Q: What is the target, and where is its site?

A: It is a bacterial protein containing a DUF1330 domain. The site combines a helical surface rich in charged residues with hydrophobic side chains on neighboring strands.

Q: Here is the target: MAFEMLIGIEVSDEQGYRQYREAMMPILKSYGGKFGYDFVVSEVLKSQTPEAINRVFTLIFPDEKTKEAFFTDAEYAKVKERHFKPSVSSVTRISEFTS

And here is the starting binder, an 89-residue miniprotein: NEEEEGGEGGEEGRKYKKRMEKKLRKMLKPVVKLAEMVSMIKDEKKRKEEMKKVHEMFMRLLDAADAIGSHKVSMEIVALMDKFMPISV

How are edits judged?

A: Every structure and binding outcome is computed, not measured. Each trial edits the best binder so far, the parent, and is compared with it.

Q: Are lysine in place of Met59, serine in place of Asp66, leucine in place of Met81 and glutamine in place of Asp82 harmful or helpful?

A: Very harmful, the prediction suggests. No reliable pose emerges. The methionines lie against target Glu81, while Asp66 pairs with target Arg82 and Asp82 with target Lys80 and Lys85. Losing those salt bridges may matter, but no edit is isolated.

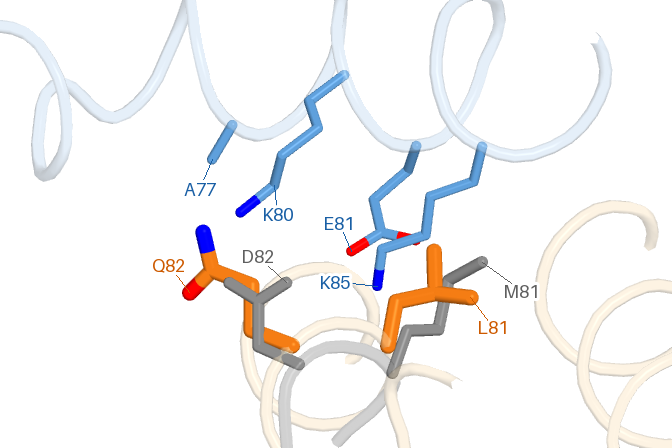
Binder Gln82 and Leu81, overlaid on the parent's pose near target Lys80, Glu81 and Lys85, with old side chains gray, new ones orange and target residues blue. The close-ups each come from a single predicted structure, whose polar contacts are dashed; some don't hold up in repeat predictions, and the text doesn't count them.

Q: Could alanine in place of Met59, arginine in place of Leu62 and valine in place of Ile87 tighten the hold?

A: No, a far looser hold is predicted, with no dependable placement. Ile87 rests along target Lys85 and Val88 through Val91. Shortening it and Met59 may sacrifice contact, while Arg62 could repel target Arg82.

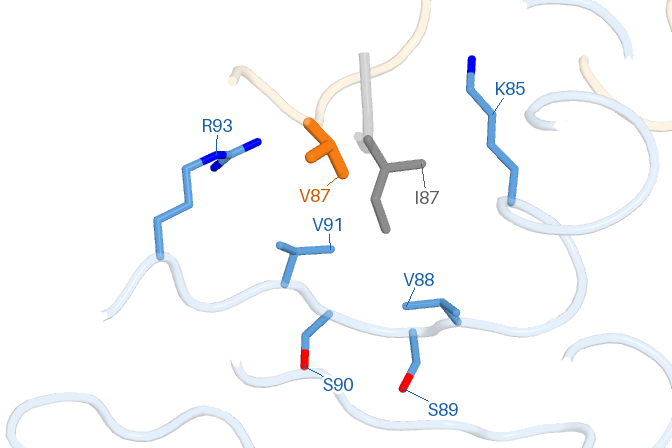
Valine replacing binder Ile87, overlaid on the parent's pose beside target Lys85 and Val88 through Val91.

Q: Evaluate arginine in place of Met59 with glutamate in place of Asp82.

A: Predicted affinity falls sharply, and the pose is uncertain. Arg59 may bring positive charge too near target Arg82. Glu82 keeps its charge, but its extra length might misalign the salt bridges.

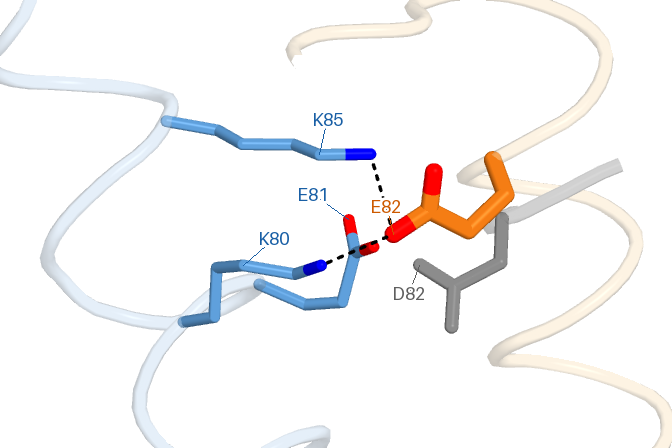
Glutamate replacing binder Asp82, with target Lys80, Glu81 and Lys85.

Q: Arginine in place of Glu21 and serine in place of Met81: keep or toss?

A: Keep; predicted binding improves greatly, making this the parent. On the binder's third helix, Ser81 hydrogen-bonds to target Glu81, which methionine merely leaned against. Binder Ile87 also reaches target Phe84. A hydroxyl plausibly suits that carboxylate, though Arg21, away from the interface, may contribute.

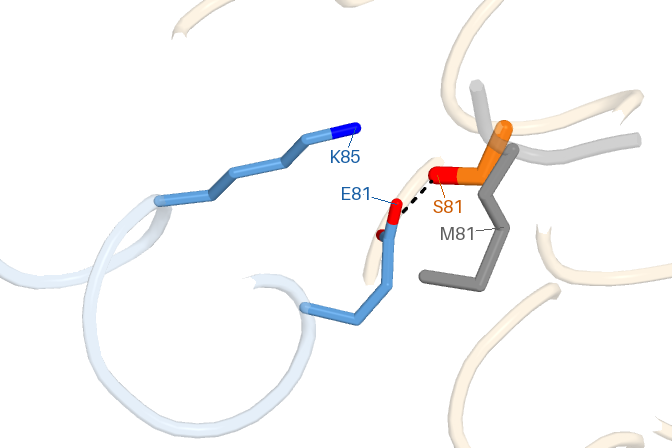
Serine replacing binder Met81, with target Glu81 and Lys85.

Q: Is isoleucine in place of Ser74 harmful or helpful?

A: Helpful, by prediction, and it joins the parent. Serine only grazes target Lys78, whereas isoleucine settles against it, probably covering the lysine's nonpolar stem. Binder Ser81 also gains a backbone hydrogen bond with target Lys85.

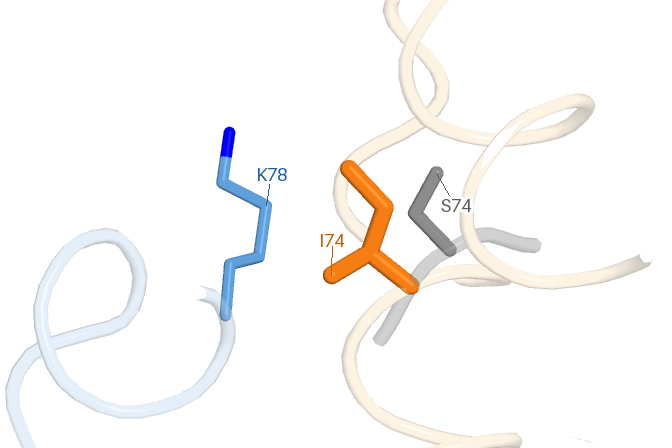
Isoleucine replacing binder Ser74, beside target Lys78.

Q: Could lysine in place of Ile74 tighten the hold?

A: No, the modelled hold is much looser. Lysine leaves target Lys78 and just brushes target Glu75, and binder Asp66 loses its salt bridge to target Arg82. Like charges probably repel where isoleucine fits comfortably.

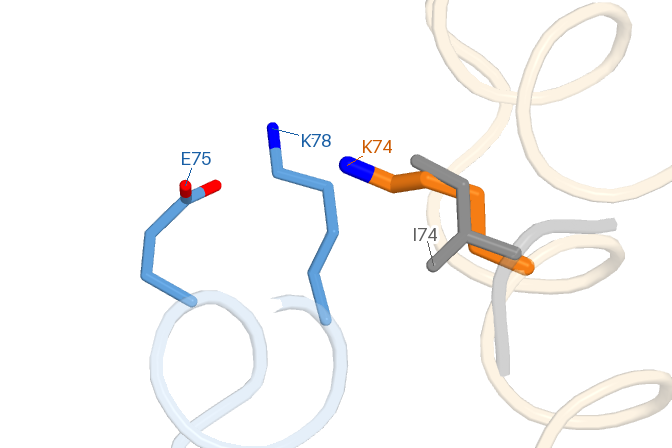
Lysine replacing binder Ile74, with target Glu75 and Lys78.

Q: Evaluate glycine in place of Ile87.

A: Computed affinity drops steeply. This tail residue gives up target Phe84, Lys85 and Val88 for a backbone hydrogen bond with target Lys80. Binder Ser81 and Met85 lose their backbone bonds with target Lys85, suggesting that isoleucine anchors the surrounding chain.

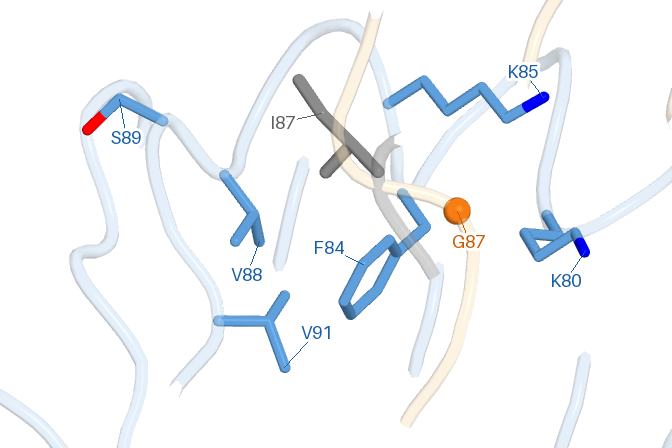
Glycine replacing binder Ile87, near target Lys80, Phe84, Lys85 and Val88.

Q: Arginine in place of Ser81: keep or toss?

A: Toss; predicted binding is far worse. Arginine forms a salt bridge with target Glu81, but serine's hydrogen bonds disappear, as do binder His55's contacts and Asp66's pairing with target Arg82. Like methionine, it may be too bulky here.

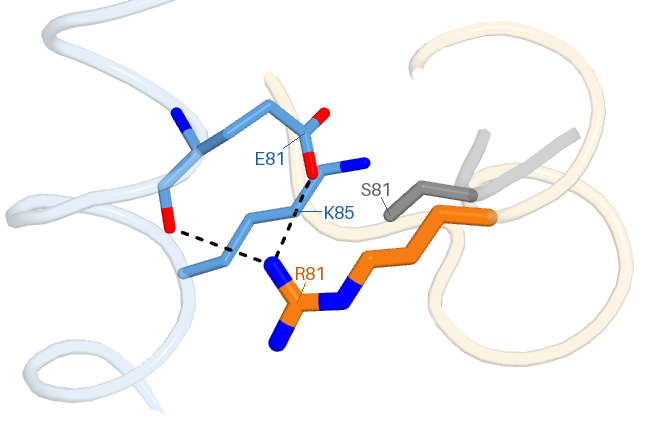
Arginine replacing binder Ser81, with target Glu81 and Lys85.

Q: Is leucine in place of Met75 harmful or helpful?

A: Neither, as modelled, so the parent stands. Leucine keeps target Ala74 but loses target Ala77, while binder Leu62 reaches target Lys78. Either hydrophobic side chain seems adequate.

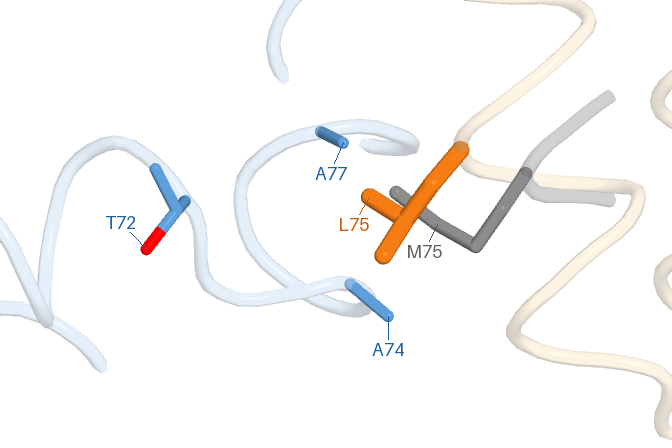
Leucine replacing binder Met75, near target Thr72, Ala74 and Ala77.

Q: Could valine in place of Leu62, leucine in place of Asp63, phenylalanine in place of Asp82 and leucine in place of Ile87 tighten the hold?

A: No, a much weaker hold is expected, without a trustworthy pose. Hydrophobic side chains cannot replace the aspartates' salt bridges to target Arg82, Lys80 and Lys85, although the other edits may also hurt.

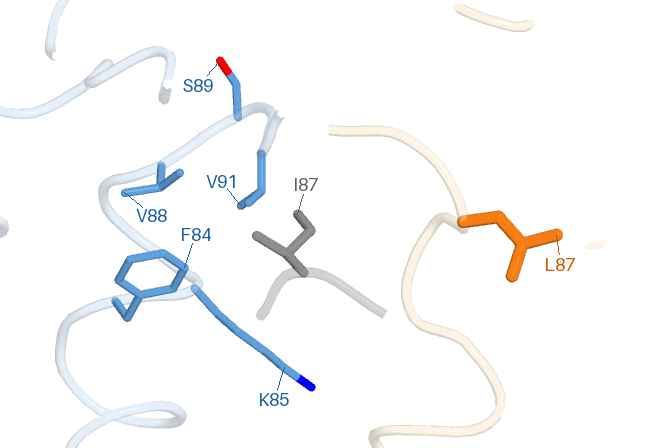
Leucine replacing binder Ile87, overlaid on the parent's pose near target Phe84, Lys85 and Val88.

Q: Evaluate asparagine in place of Asp82 with tyrosine in place of Met85.

A: Predicted affinity decreases. Asn82 trades the salt bridges for a hydrogen bond to target Lys85. Tyr85 keeps the backbone bond with that lysine and also lies against it, which perhaps cannot offset the lost charge.

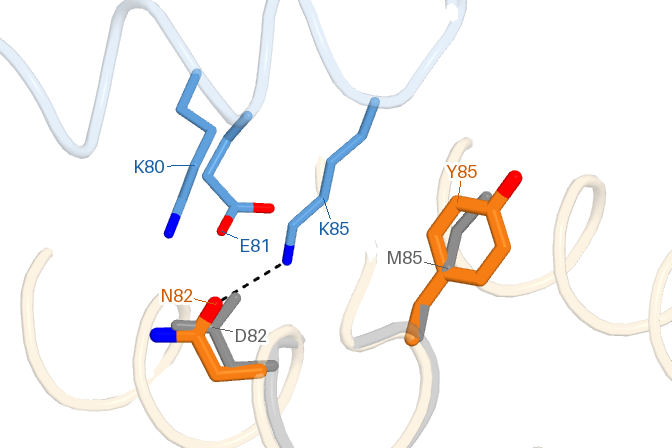
Binder Asn82 and Tyr85, with target Lys80, Glu81 and Lys85.

Q: Valine in place of Ile77: keep or toss?

A: Either; predicted binding is about the same, and the parent stays. Neither side chain consistently meets the target.

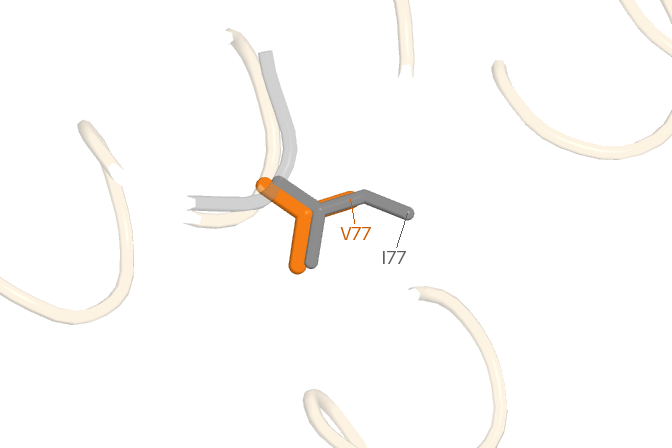
Valine replacing binder Ile77, with no target residue close enough to draw.

Q: Are tryptophan in place of Asp66, valine in place of Ile74, glutamine in place of Asp82 and leucine in place of Ile87 harmful or helpful?

A: Very harmful, by prediction, leaving no credible pose. The edits remove acids that pair with target Lys78, Arg82, Lys80 and Lys85 and reshape both hydrophobic anchors, so blame cannot be divided.

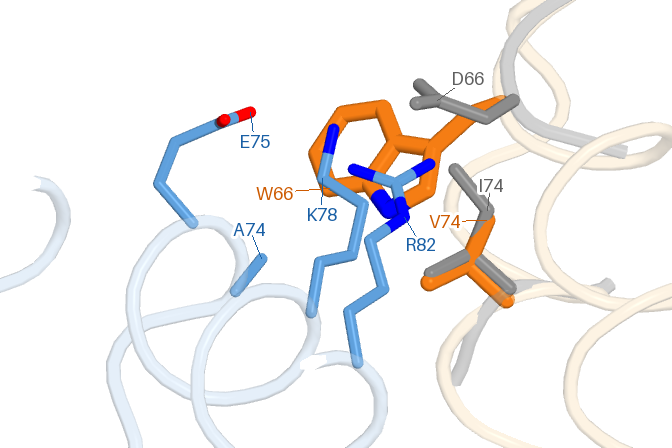
Binder Trp66 and Val74, overlaid on the parent's pose near target Ala74, Glu75, Lys78 and Arg82.

Q: Could lysine in place of His55, isoleucine in place of Met75 and glutamate in place of Asp82 tighten the hold?

A: No, the computed hold is far looser and the placement unresolved. His55 hydrogen-bonds to target Glu81 and touches target Lys85, which lysine might repel. Glu82 again accompanies a loss, but never appears alone.

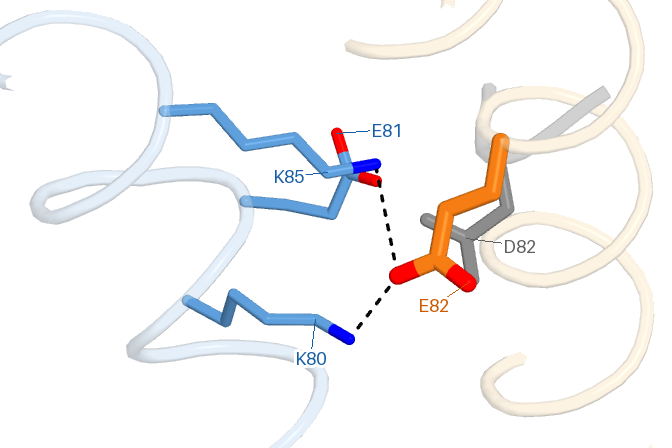
Glutamate replacing binder Asp82, near target Lys80, Glu81 and Lys85.

Q: Evaluate leucine in place of Gly6, asparagine in place of His71, alanine in place of Val78 and leucine in place of Val89.

A: Predicted affinity increases, and all are carried forward. At the binder's tip, Leu89 keeps target Ile7, Phe71 and Phe84 and adds Phe57, perhaps filling that hydrophobic pocket better. Asn71 settles against target Ala74, Ala78 draws back from target Ala77 and Glu81, and Leu6 makes no lasting contact. No edit earns sole credit.

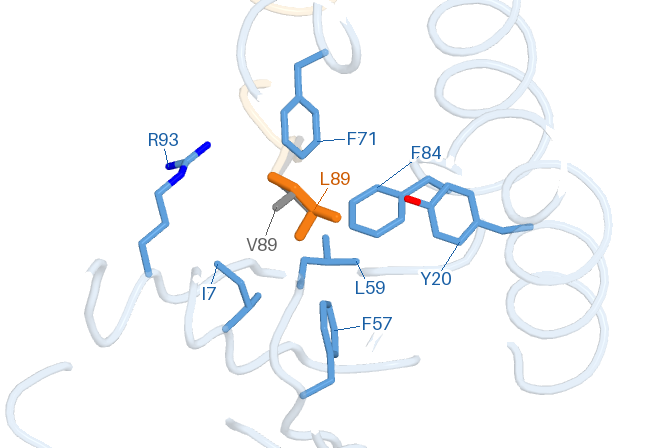
Leucine replacing binder Val89, among target Ile7, Phe57, Phe71 and Phe84.

Q: Glutamate in place of Asp63, arginine in place of Ser81 and valine in place of Ser88: keep or toss?

A: Toss; modelled binding worsens greatly. The binder shifts pose, with Arg81 meeting target Ser30 and Tyr31. The salt bridge from position 63 to target Arg82 goes, as do Ser88's hydrogen bonds with target Lys80 and Arg93. Arg81 is a suspect, having hurt on its own.

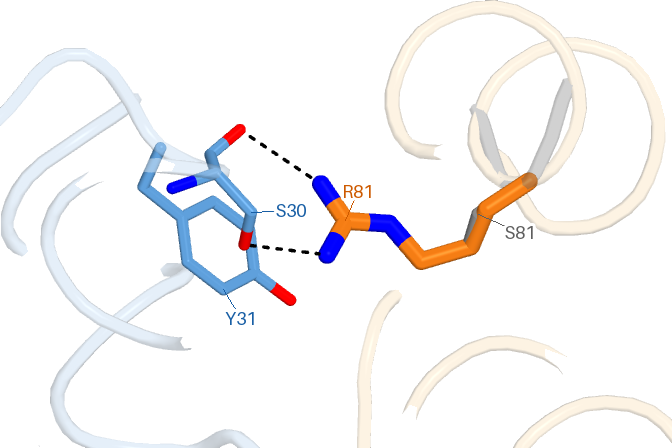
Arginine replacing binder Ser81 near target Ser30 and Tyr31, with the parent overlaid on the new pose.

Q: Are alanine in place of Asp66 and phenylalanine in place of Leu89 harmful or helpful?

A: Strongly harmful, the prediction indicates. Phe89 touches the same pocket residues as leucine, but Ala66 cannot form salt bridges with target Lys78 and Arg82. Binder Met85 and Ile87 also lose target Lys85. Lost charge or pocket crowding could be responsible.

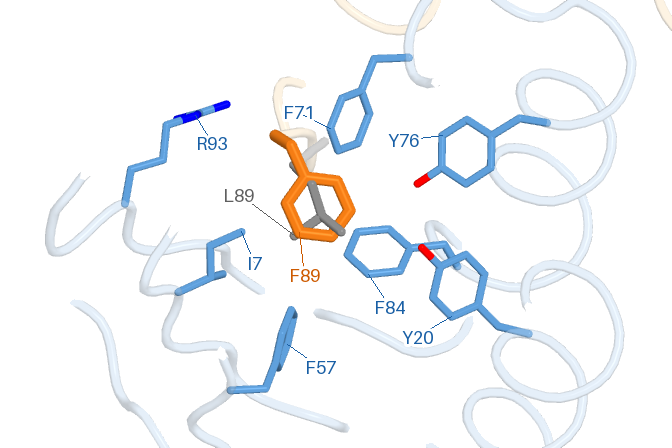
Phenylalanine replacing binder Leu89, among target Ile7, Phe57, Phe71 and Phe84.

Q: Could methionine in place of Phe58, lysine in place of Arg60 and leucine in place of Met75 tighten the hold?

A: Yes, a tighter hold is predicted, and this becomes the parent. The contacts do not explain it. Positions 58 and 60 stay off the target, and Leu75, earlier neutral alone, keeps target Ala74 while losing Thr72 and Ala77.

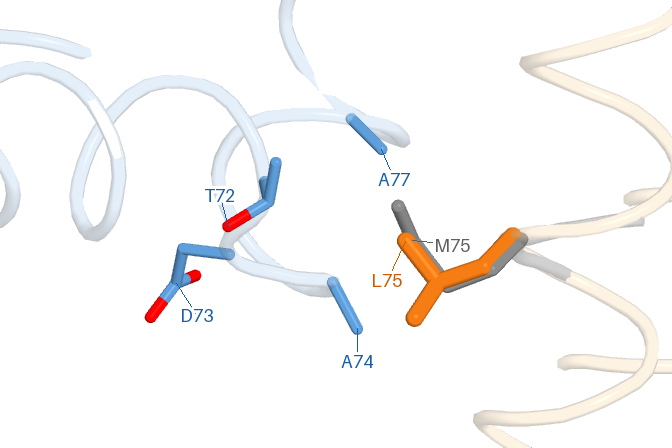
Leucine replacing binder Met75, near target Thr72, Asp73, Ala74 and Ala77.

Q: Evaluate serine in place of Met59, arginine in place of Ser88 and methionine in place of Leu89.

A: Expected affinity decreases sharply. Ser59 loses target Glu81, Arg88 loses target Lys80 and the backbone bond with target Arg93, and Met89 misses target Phe57. Any of these could contribute.

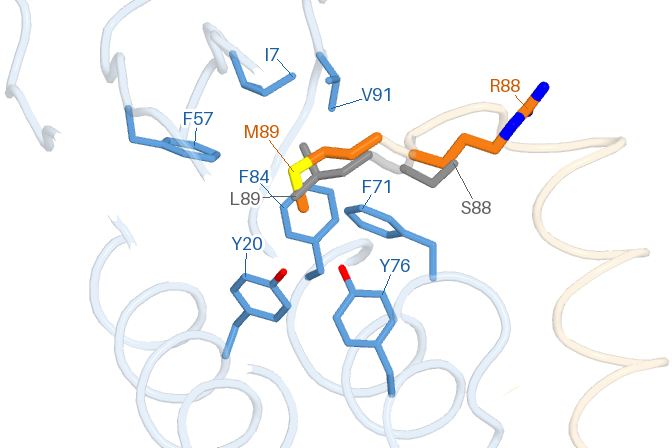
Binder Met89 and Arg88, near target Ile7, Phe57, Phe71, Phe84 and Val91.

Q: Which design is best overall?

A: The one that adds Met58, Lys60 and Leu75, with a confidently modelled interface and far better predicted binding than the start: NEEEELGEGGEEGRKYKKRMRKKLRKMLKPVVKLAEMVSMIKDEKKRKEEMKKVHEMMMKLLDAADAIGSNKVILEIAALSDKFMPISL

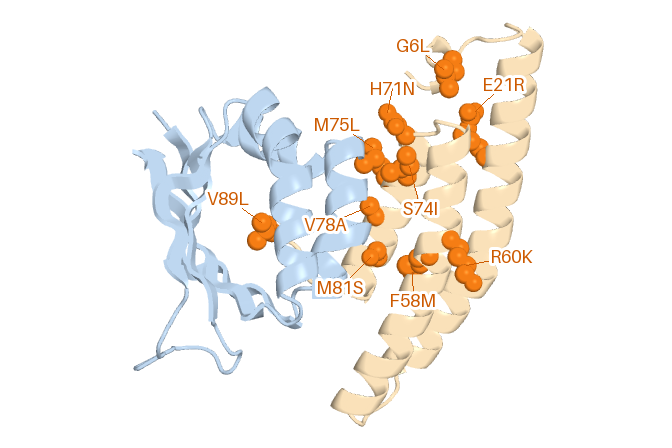
The final complex, with the target pale blue, the binder pale orange and side chains changed from the start as orange spheres.

Q: What does this target want from a binder?

A: The predictions favor acids facing its basic helical surface: binder Asp63 and Asp66 toward target Arg82 and Lys78, and Asp82 toward target Lys80 and Lys85, though these are only tested alongside other edits. Around target Glu81, they favor a small hydrogen-bonding serine at binder position 81, with His55, Met59 and Leu62 retained.

Hydrophobic contact appears to do the rest: binder Ile74 against target Lys78, Ile87 against target Phe84 and Val88, and probably Leu89 in the aromatic pocket, with the tail's backbone bonding to target Lys85 and Arg93. The predictions argue against lysine at binder position 74, bulk at 81, glycine at 87 and combinations that remove the interface aspartates.